# Designing a nanobody against a helix-turn-helix regulator

A surface of helices and loops poses a mixed chemical problem: backbone groups need hydrogen-bond partners, nonpolar side chains need cover, and charges need suitable neighbours. Here that surface belongs to a helix-turn-helix transcriptional regulator from Comamonadaceae, and the binder is a nanobody.

Target sequence: MQTLKPIRSLLGVTQKELGVGIECSQGNIANYESGLQSMPVHVAVRLIDFALGRGLSVTLDQVYGRDPLPELAQPAAQEQGHA

Starting nanobody: EVQLVESGGGLVQPGGSLRLSCAASGFTFDDFAMSWVRQAPGKGLEWVSYISDDGGSTNYADSVKGRFTISRDNSKNTLYLQMNSLRAEDTASYYCARGIGGPRPGGVWGQGTLVTVSS

In silico complex, binder last:
Amino acid sequence: MQTLKPIRSLLGVTQKELGVGIECSQGNIANYESGLQSMPVHVAVRLIDFALGRGLSVTLDQVYGRDPLPELAQPAAQEQGHA
Amino acid sequence: EVQLVESGGGLVQPGGSLRLSCAASGFTFDDFAMSWVRQAPGKGLEWVSYISDDGGSTNYADSVKGRFTISRDNSKNTLYLQMNSLRAEDTASYYCARGIGGPRPGGVWGQGTLVTVSS
Repeated sequence: MQTLKPIRSLLGVTQKELGVGIECSQGNIANYESGLQSMPVHVAVRLIDFALGRGLSVTLDQVYGRDPLPELAQPAAQEQGHA
Repeated sequence: EVQLVESGGGLVQPGGSLRLSCAASGFTFDDFAMSWVRQAPGKGLEWVSYISDDGGSTNYADSVKGRFTISRDNSKNTLYLQMNSLRAEDTASYYCARGIGGPRPGGVWGQGTLVTVSS
């Protein structure tokens, strides 16, 4: 799916790191990014939760490419600040 | 080993300019969006700017818009911040970071470079 690599790039994580975070193998992430495998909705929900924990708010429509990804004027302007 | 190393900070008068650099190593630099984040003495972290992996998209905090320019050179694995028309409130430690997130477990960011804007 065309949107996963841009989302992962914004999150600043490798395919392996994303896989740990959303409970997929690195190979699954690579297949989702290339389009060889479709991401199930329950995995997409885990991606949304993972992204939110890292300061990126995305919707299912943005994940599946029905809406454009957000432009971040002030991403997570203050994420509680510390550590 | 994943590493980000900032440089270019220093003492500058109000209205002056500085250019910060961030050298990246240990990862595929052009796979990631990059950010500048700053921390004024005794204050929390403030996001400054972000740039997409290919440099095609940039954005800035309102406090720096029109004065700072983020850029990257993917062939040199280097992120830059051009700071013009500096003000006393720009005094901070400046950190480059991988991705858009602030400091968090598992995040990648450097040691920082100090910018002091003072008469």

Every structure and outcome here is a computer prediction, with nothing measured in a lab. Numbering is sequential along each chain rather than by an antibody scheme, and residues are the binder's unless marked as the target's.

Round 1. The variant assessed is D31T/F32Y, and its predicted binding is far weaker than that of the starting design, which remains the running best. Originally, D31 forms a salt bridge with target K5, and F32 rests against target G12, V13 and T14. Threonine removes the charge and tyrosine adds a hydroxyl, but the variant cannot be placed reliably, and either substitution could be responsible.

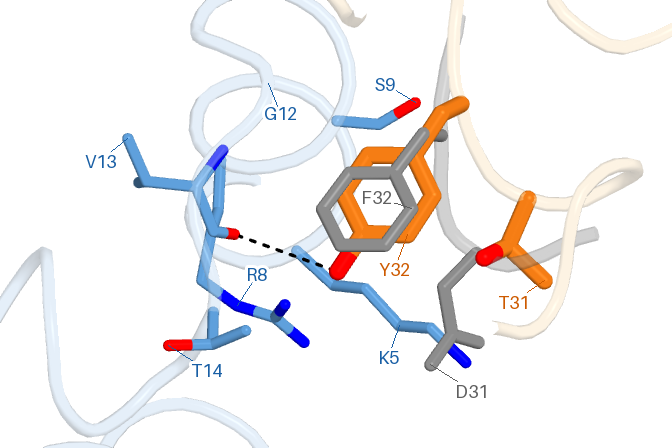
D31T/F32Y near target K5, S9, G12, V13 and T14, with old side chains gray, new ones orange and target residues blue. In every panel, a dashed line is a polar contact in that particular model; the description keeps to bonds found in a majority of the models.

Round 2. With Y50L present, the binder's hold is predicted to tighten, and the substitution is carried forward. In CDR2, tyrosine only grazes target L10 and L72, and leucine grazes just the former. Meanwhile, I100 trades contact with target L72 for target G55. A smaller nonpolar side chain may let the binder settle better, though such light contacts explain little.

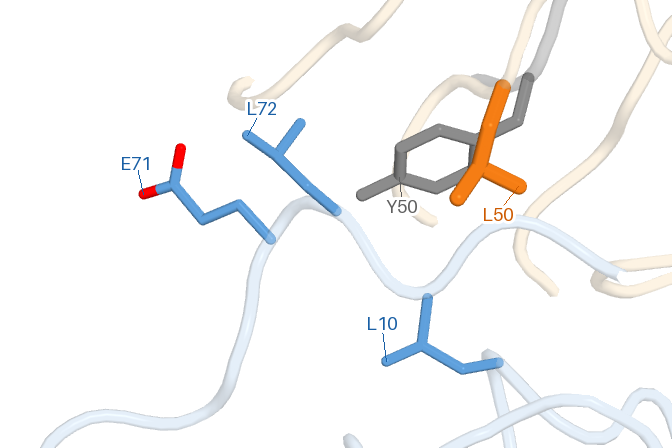
Y50L beside target L10, E71 and L72.

Round 3. The computed read on I100P is a large loss in affinity, so isoleucine stays. In CDR3, I100 makes a backbone-to-backbone hydrogen bond with target L10 and nestles against target L10, G55 and L56. Proline lacks an amide hydrogen and restricts the backbone, which may be why no convincing complex emerges.

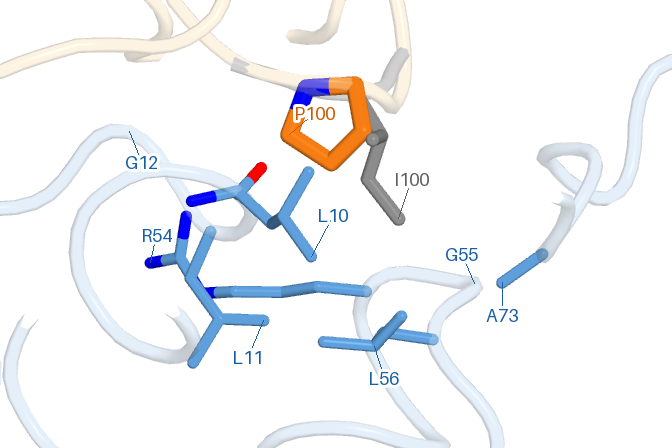
I100P laid onto the earlier design's pose, near target L10, G55 and L56.

Round 4. Versus the running best, G102Y is predicted to bind better, and it is kept alongside Y50L. Glycine at this CDR3 position has no lasting contact, whereas tyrosine lies against target R54 and G55. A flat ring plausibly suits both the long arginine side chain and the exposed backbone at glycine.

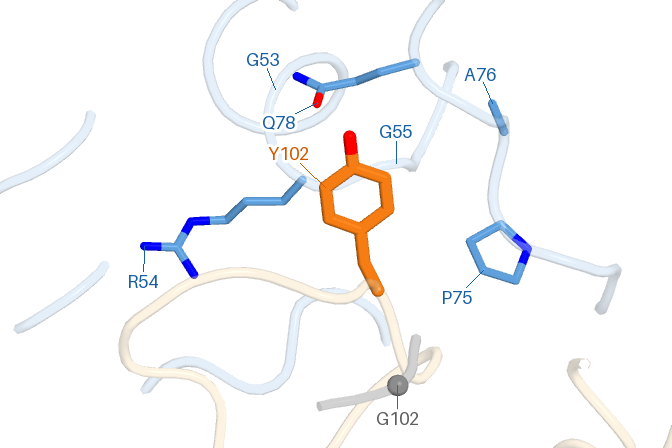
G102Y near target G53, R54 and G55, with the old binder laid onto the new pose.

Round 5. The variant assessed is L50Y/D53G, and its modelled binding is far weaker, so neither CDR2 substitution is kept. L50, which now sits against target L72, gives way to a tyrosine that hydrogen-bonds to the backbone of target E71 and A73. Position 53 loses a faint touch on target S9, while D31, I100 and Y102 lose packing on target K5, G55 and R54, respectively. The new hydrogen bonds apparently fail to compensate, though the two substitutions' effects cannot be separated.

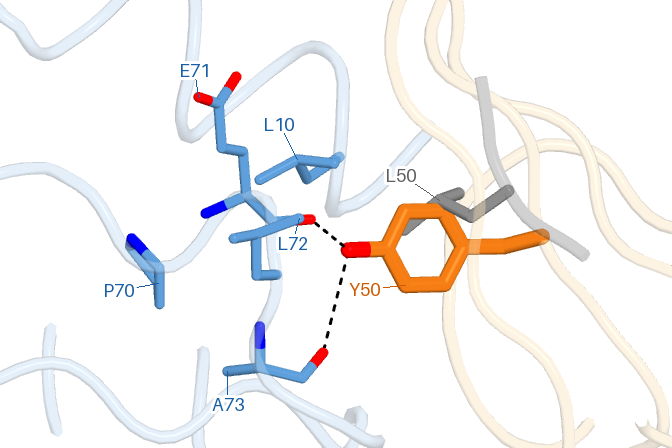
L50Y beside target E71, L72 and A73.

Round 6. With F32V/L50S present, the hold is expected to loosen, and the pair is dropped. In CDR1, valine still reaches target G12 but not target V13, while serine at 50 only brushes target L72. The binder shifts, D31 pairs with target R8, and Y102 leaves target R54 and G55. Either smaller side chain may give too little support.

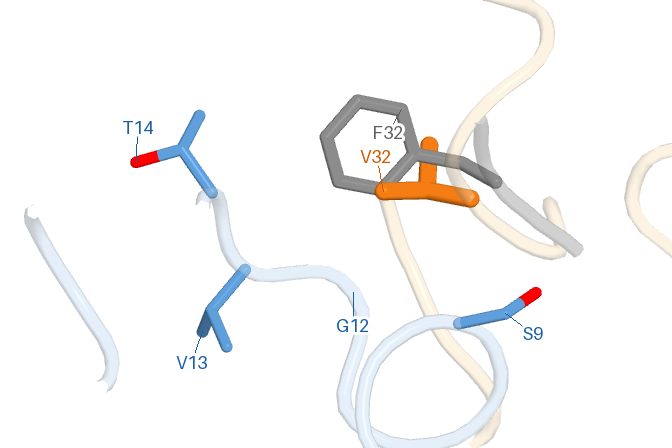
F32V beside target G12, V13 and T14.

Round 7. The computed read on I51R is a loss in affinity, leaving the running best unchanged. This CDR2 isoleucine hardly meets target L72, arginine finds no stable partner, and Y102 gains contact with target A77. These contacts do not explain the loss.

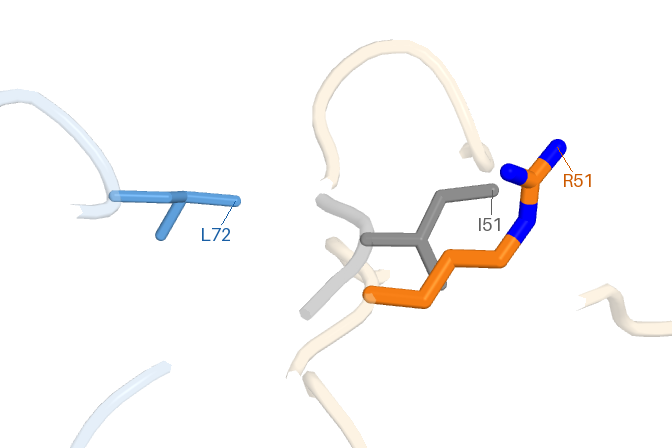
I51R near target L72.

Round 8. Versus the running best, R98Y is predicted to bind far worse and is discarded. In CDR3, R98 lies against target G12, hydrogen-bonds to its backbone and forms a salt bridge with target E17. Tyrosine cannot supply the positive charge, a likely reason the variant has no dependable placement.

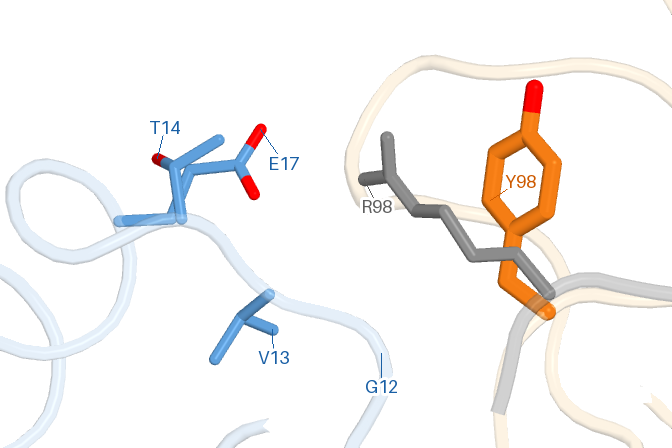
R98Y beside target G12 and E17.

Round 9. The variant assessed is L50F/Y102L, and its predicted binding is far weaker, so the running best stands. Phenylalanine at 50 reaches target L10 as well as target L72. Leucine at 102 leaves target R54 and G55 for target Q78, and I100 also loses target G55. Extra bulk at 50, the missing ring at 102, or both may be at fault.

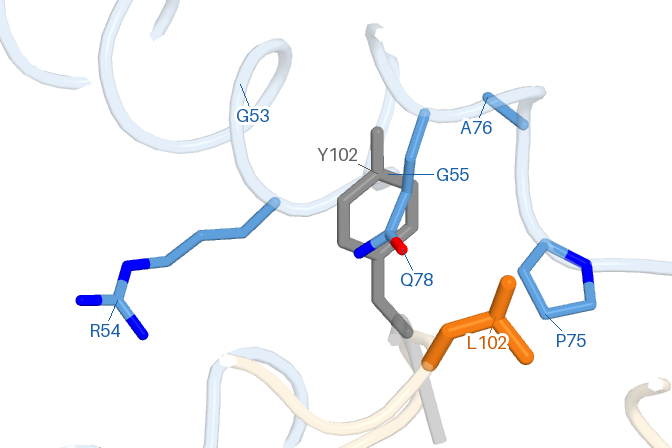
Y102L among target R54, G55 and Q78.

Round 10. With D31G/R98F present, the hold is predicted to loosen greatly, and neither substitution is retained. Together they remove the salt bridges to target K5 and E17, and the binder's position becomes uncertain. Round 8 suggests that losing R98 could suffice, but the share due to D31G is unknown.

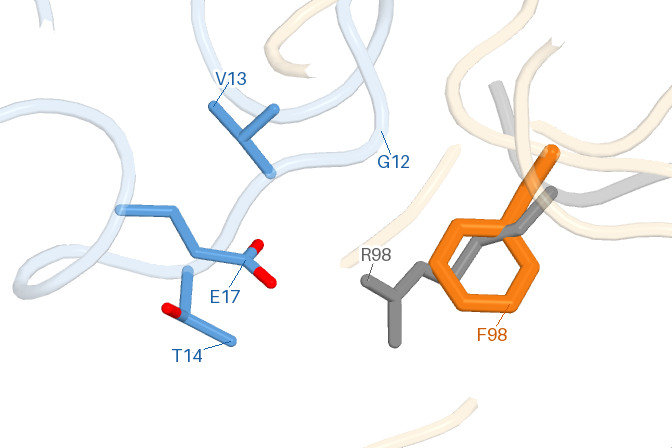
R98F laid onto the earlier design's pose, near target G12 and E17.

Round 11. The computed read on Y102N is a loss in affinity, so tyrosine stays. Asparagine hydrogen-bonds to the backbone of target R54 and touches target P75, but gives up the ring's packing on target R54 and G55. Broad contact seems worth more here than that hydrogen bond.

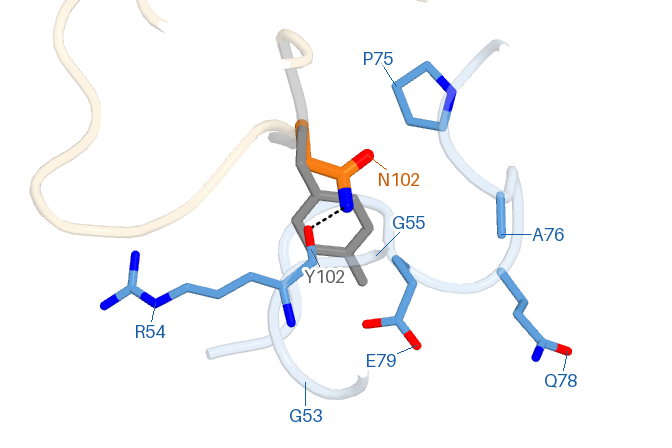
Y102N among target R54, G55 and P75.

Round 12. Versus the running best, D31E is predicted to bind about equally well and is not adopted. The longer acid in CDR1 exchanges a salt bridge with target K5 for one with target R8, and its backbone hydrogen-bonds to target S9. One charge pair appears to stand in for the other.

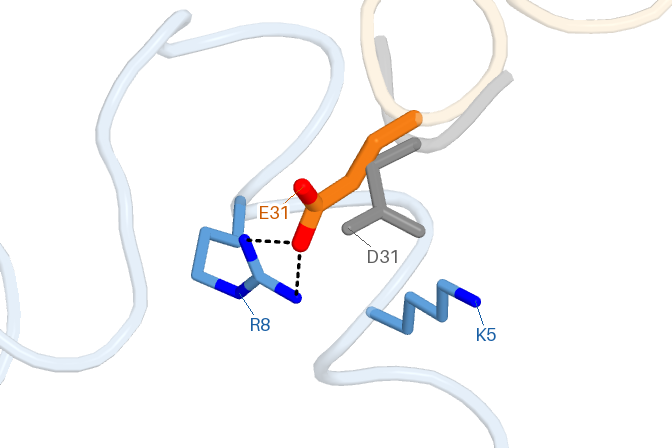
D31E beside target K5 and R8.

Round 13. The variant assessed is I100L, and its modelled binding is weaker, so I100 remains. Leucine preserves the backbone hydrogen bond to target L10 and the packing on target L10 and L56, but touches target P75 instead of target G55. Since the two side chains are isomers, the position of the branch probably matters.

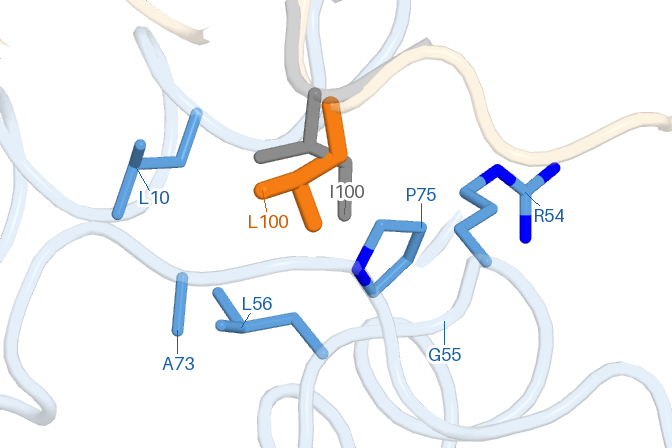
I100L among target L10, G55, L56 and P75.

Round 14. With R98D present, the hold is expected to loosen sharply, and arginine is kept. No trustworthy arrangement of the complex emerges. Aspartate is probably too short to replace arginine against target G12, and its charge would repel target E17, the former salt-bridge partner.

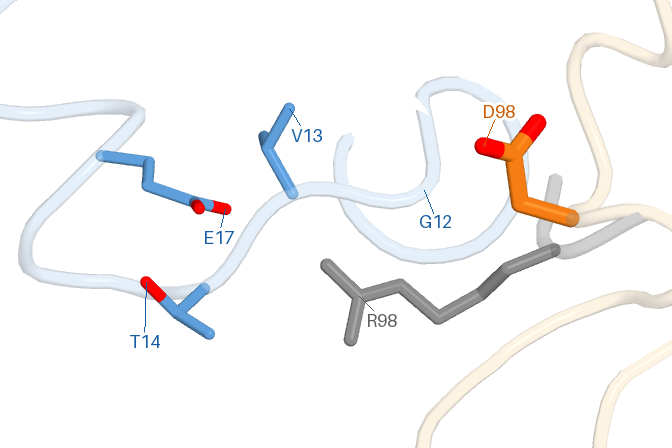
R98D laid onto the earlier design's pose, near target G12 and E17.

Round 15. The computed read on Y102F is no real difference in affinity, and the running best keeps tyrosine. Both rings cover target R54 and G55, which suggests that the ring does the work and the hydroxyl adds little.

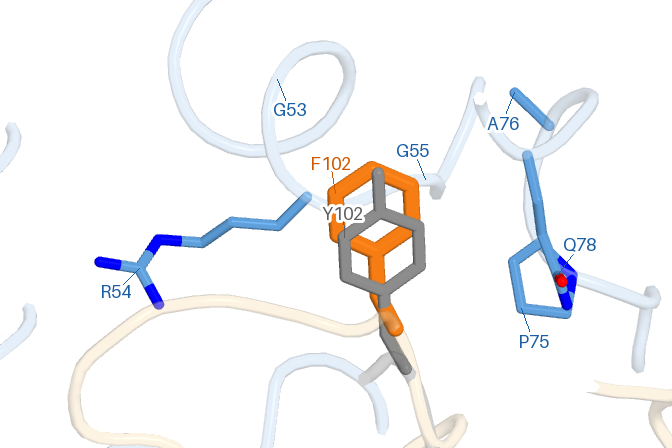
Y102F beside target G53, R54 and G55.

Round 16. Versus the running best, A33Y is predicted to bind worse and is set aside. In CDR1, A33 touches target L10 and hydrogen-bonds through its backbone to target S9. Tyrosine keeps the backbone-to-backbone bond and adds packing on target S9 and L72, but loses alanine's other hydrogen bond to target S9. The ring may crowd this close approach.

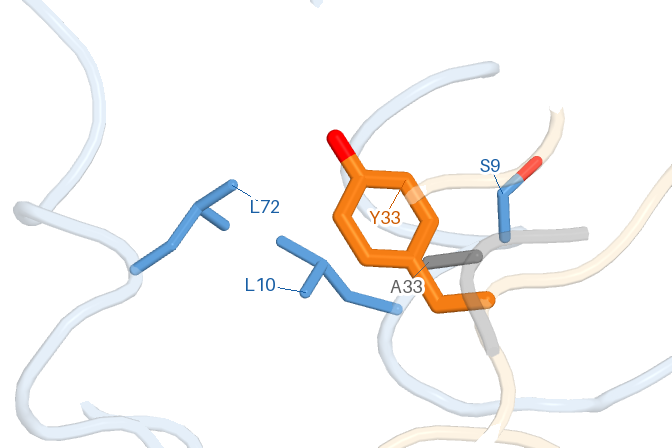
A33Y among target S9, L10 and L72.

Round 17. The variant assessed is S52N/S57R, and its predicted binding is stronger than that of the running best, so both CDR2 substitutions are kept. Position 52 skims target L72 before and after. Arginine at 57 retains serine's contact with target L72 and adds a salt bridge to target E71. That charge pair is a plausible cause, but neither substitution is tested alone.

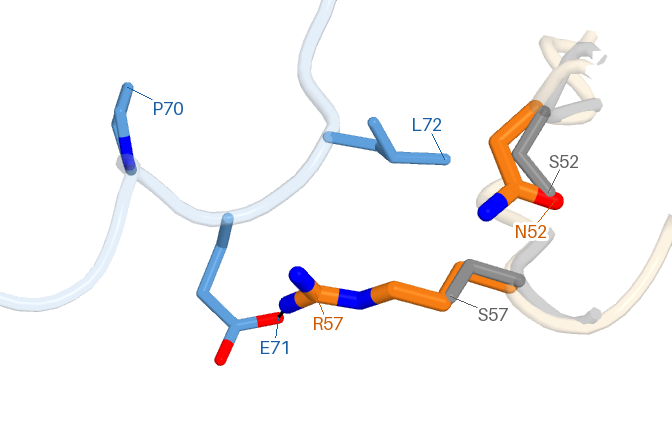
S52N/S57R beside target P70, E71 and L72.

The overall best design carries Y50L/S52N/S57R/G102Y. Its interface is modelled with confidence, and it is predicted to bind far better than the start.

Final nanobody: EVQLVESGGGLVQPGGSLRLSCAASGFTFDDFAMSWVRQAPGKGLEWVSLINDDGGRTNYADSVKGRFTISRDNSKNTLYLQMNSLRAEDTASYYCARGIGYPRPGGVWGQGTLVTVSS

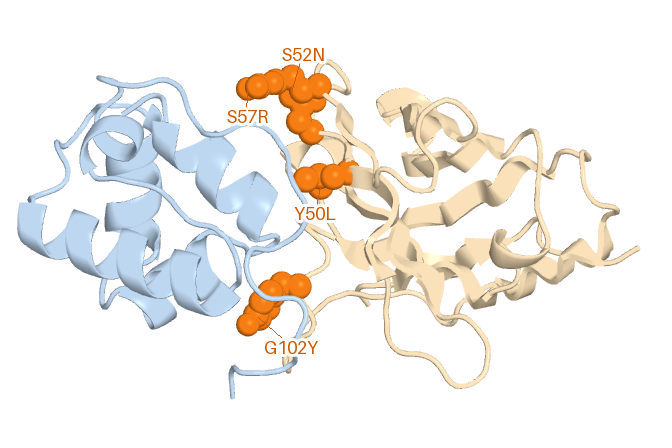
The whole final complex, with the target pale blue, the binder pale orange and the Y50L/S52N/S57R/G102Y side chains as orange spheres.

The predictions favor a binder anchored through CDR3. They call for arginine at 98 to engage target G12 and E17, isoleucine at 100 to fit against target L10, G55 and L56 with its backbone free to hydrogen-bond, and tyrosine or phenylalanine at 102 over target R54 and G55.

In CDR1, they favor a small residue at 33 beside target S9 and accept either acid at 31 near target K5 and R8. Phenylalanine at 32 covers target G12 to T14, although its replacements are tested only in pairs. In CDR2, they favor leucine at 50 near target L72, isoleucine at 51, and asparagine at 52 together with an arginine at 57 that reaches target E71.

They argue against an aromatic or acidic residue at 98, proline or leucine at 100, glycine or asparagine at 102, and tyrosine at 33 or 50. Several weaker variants in these models gain new contacts, so an added interaction is most promising when the established ones survive alongside it.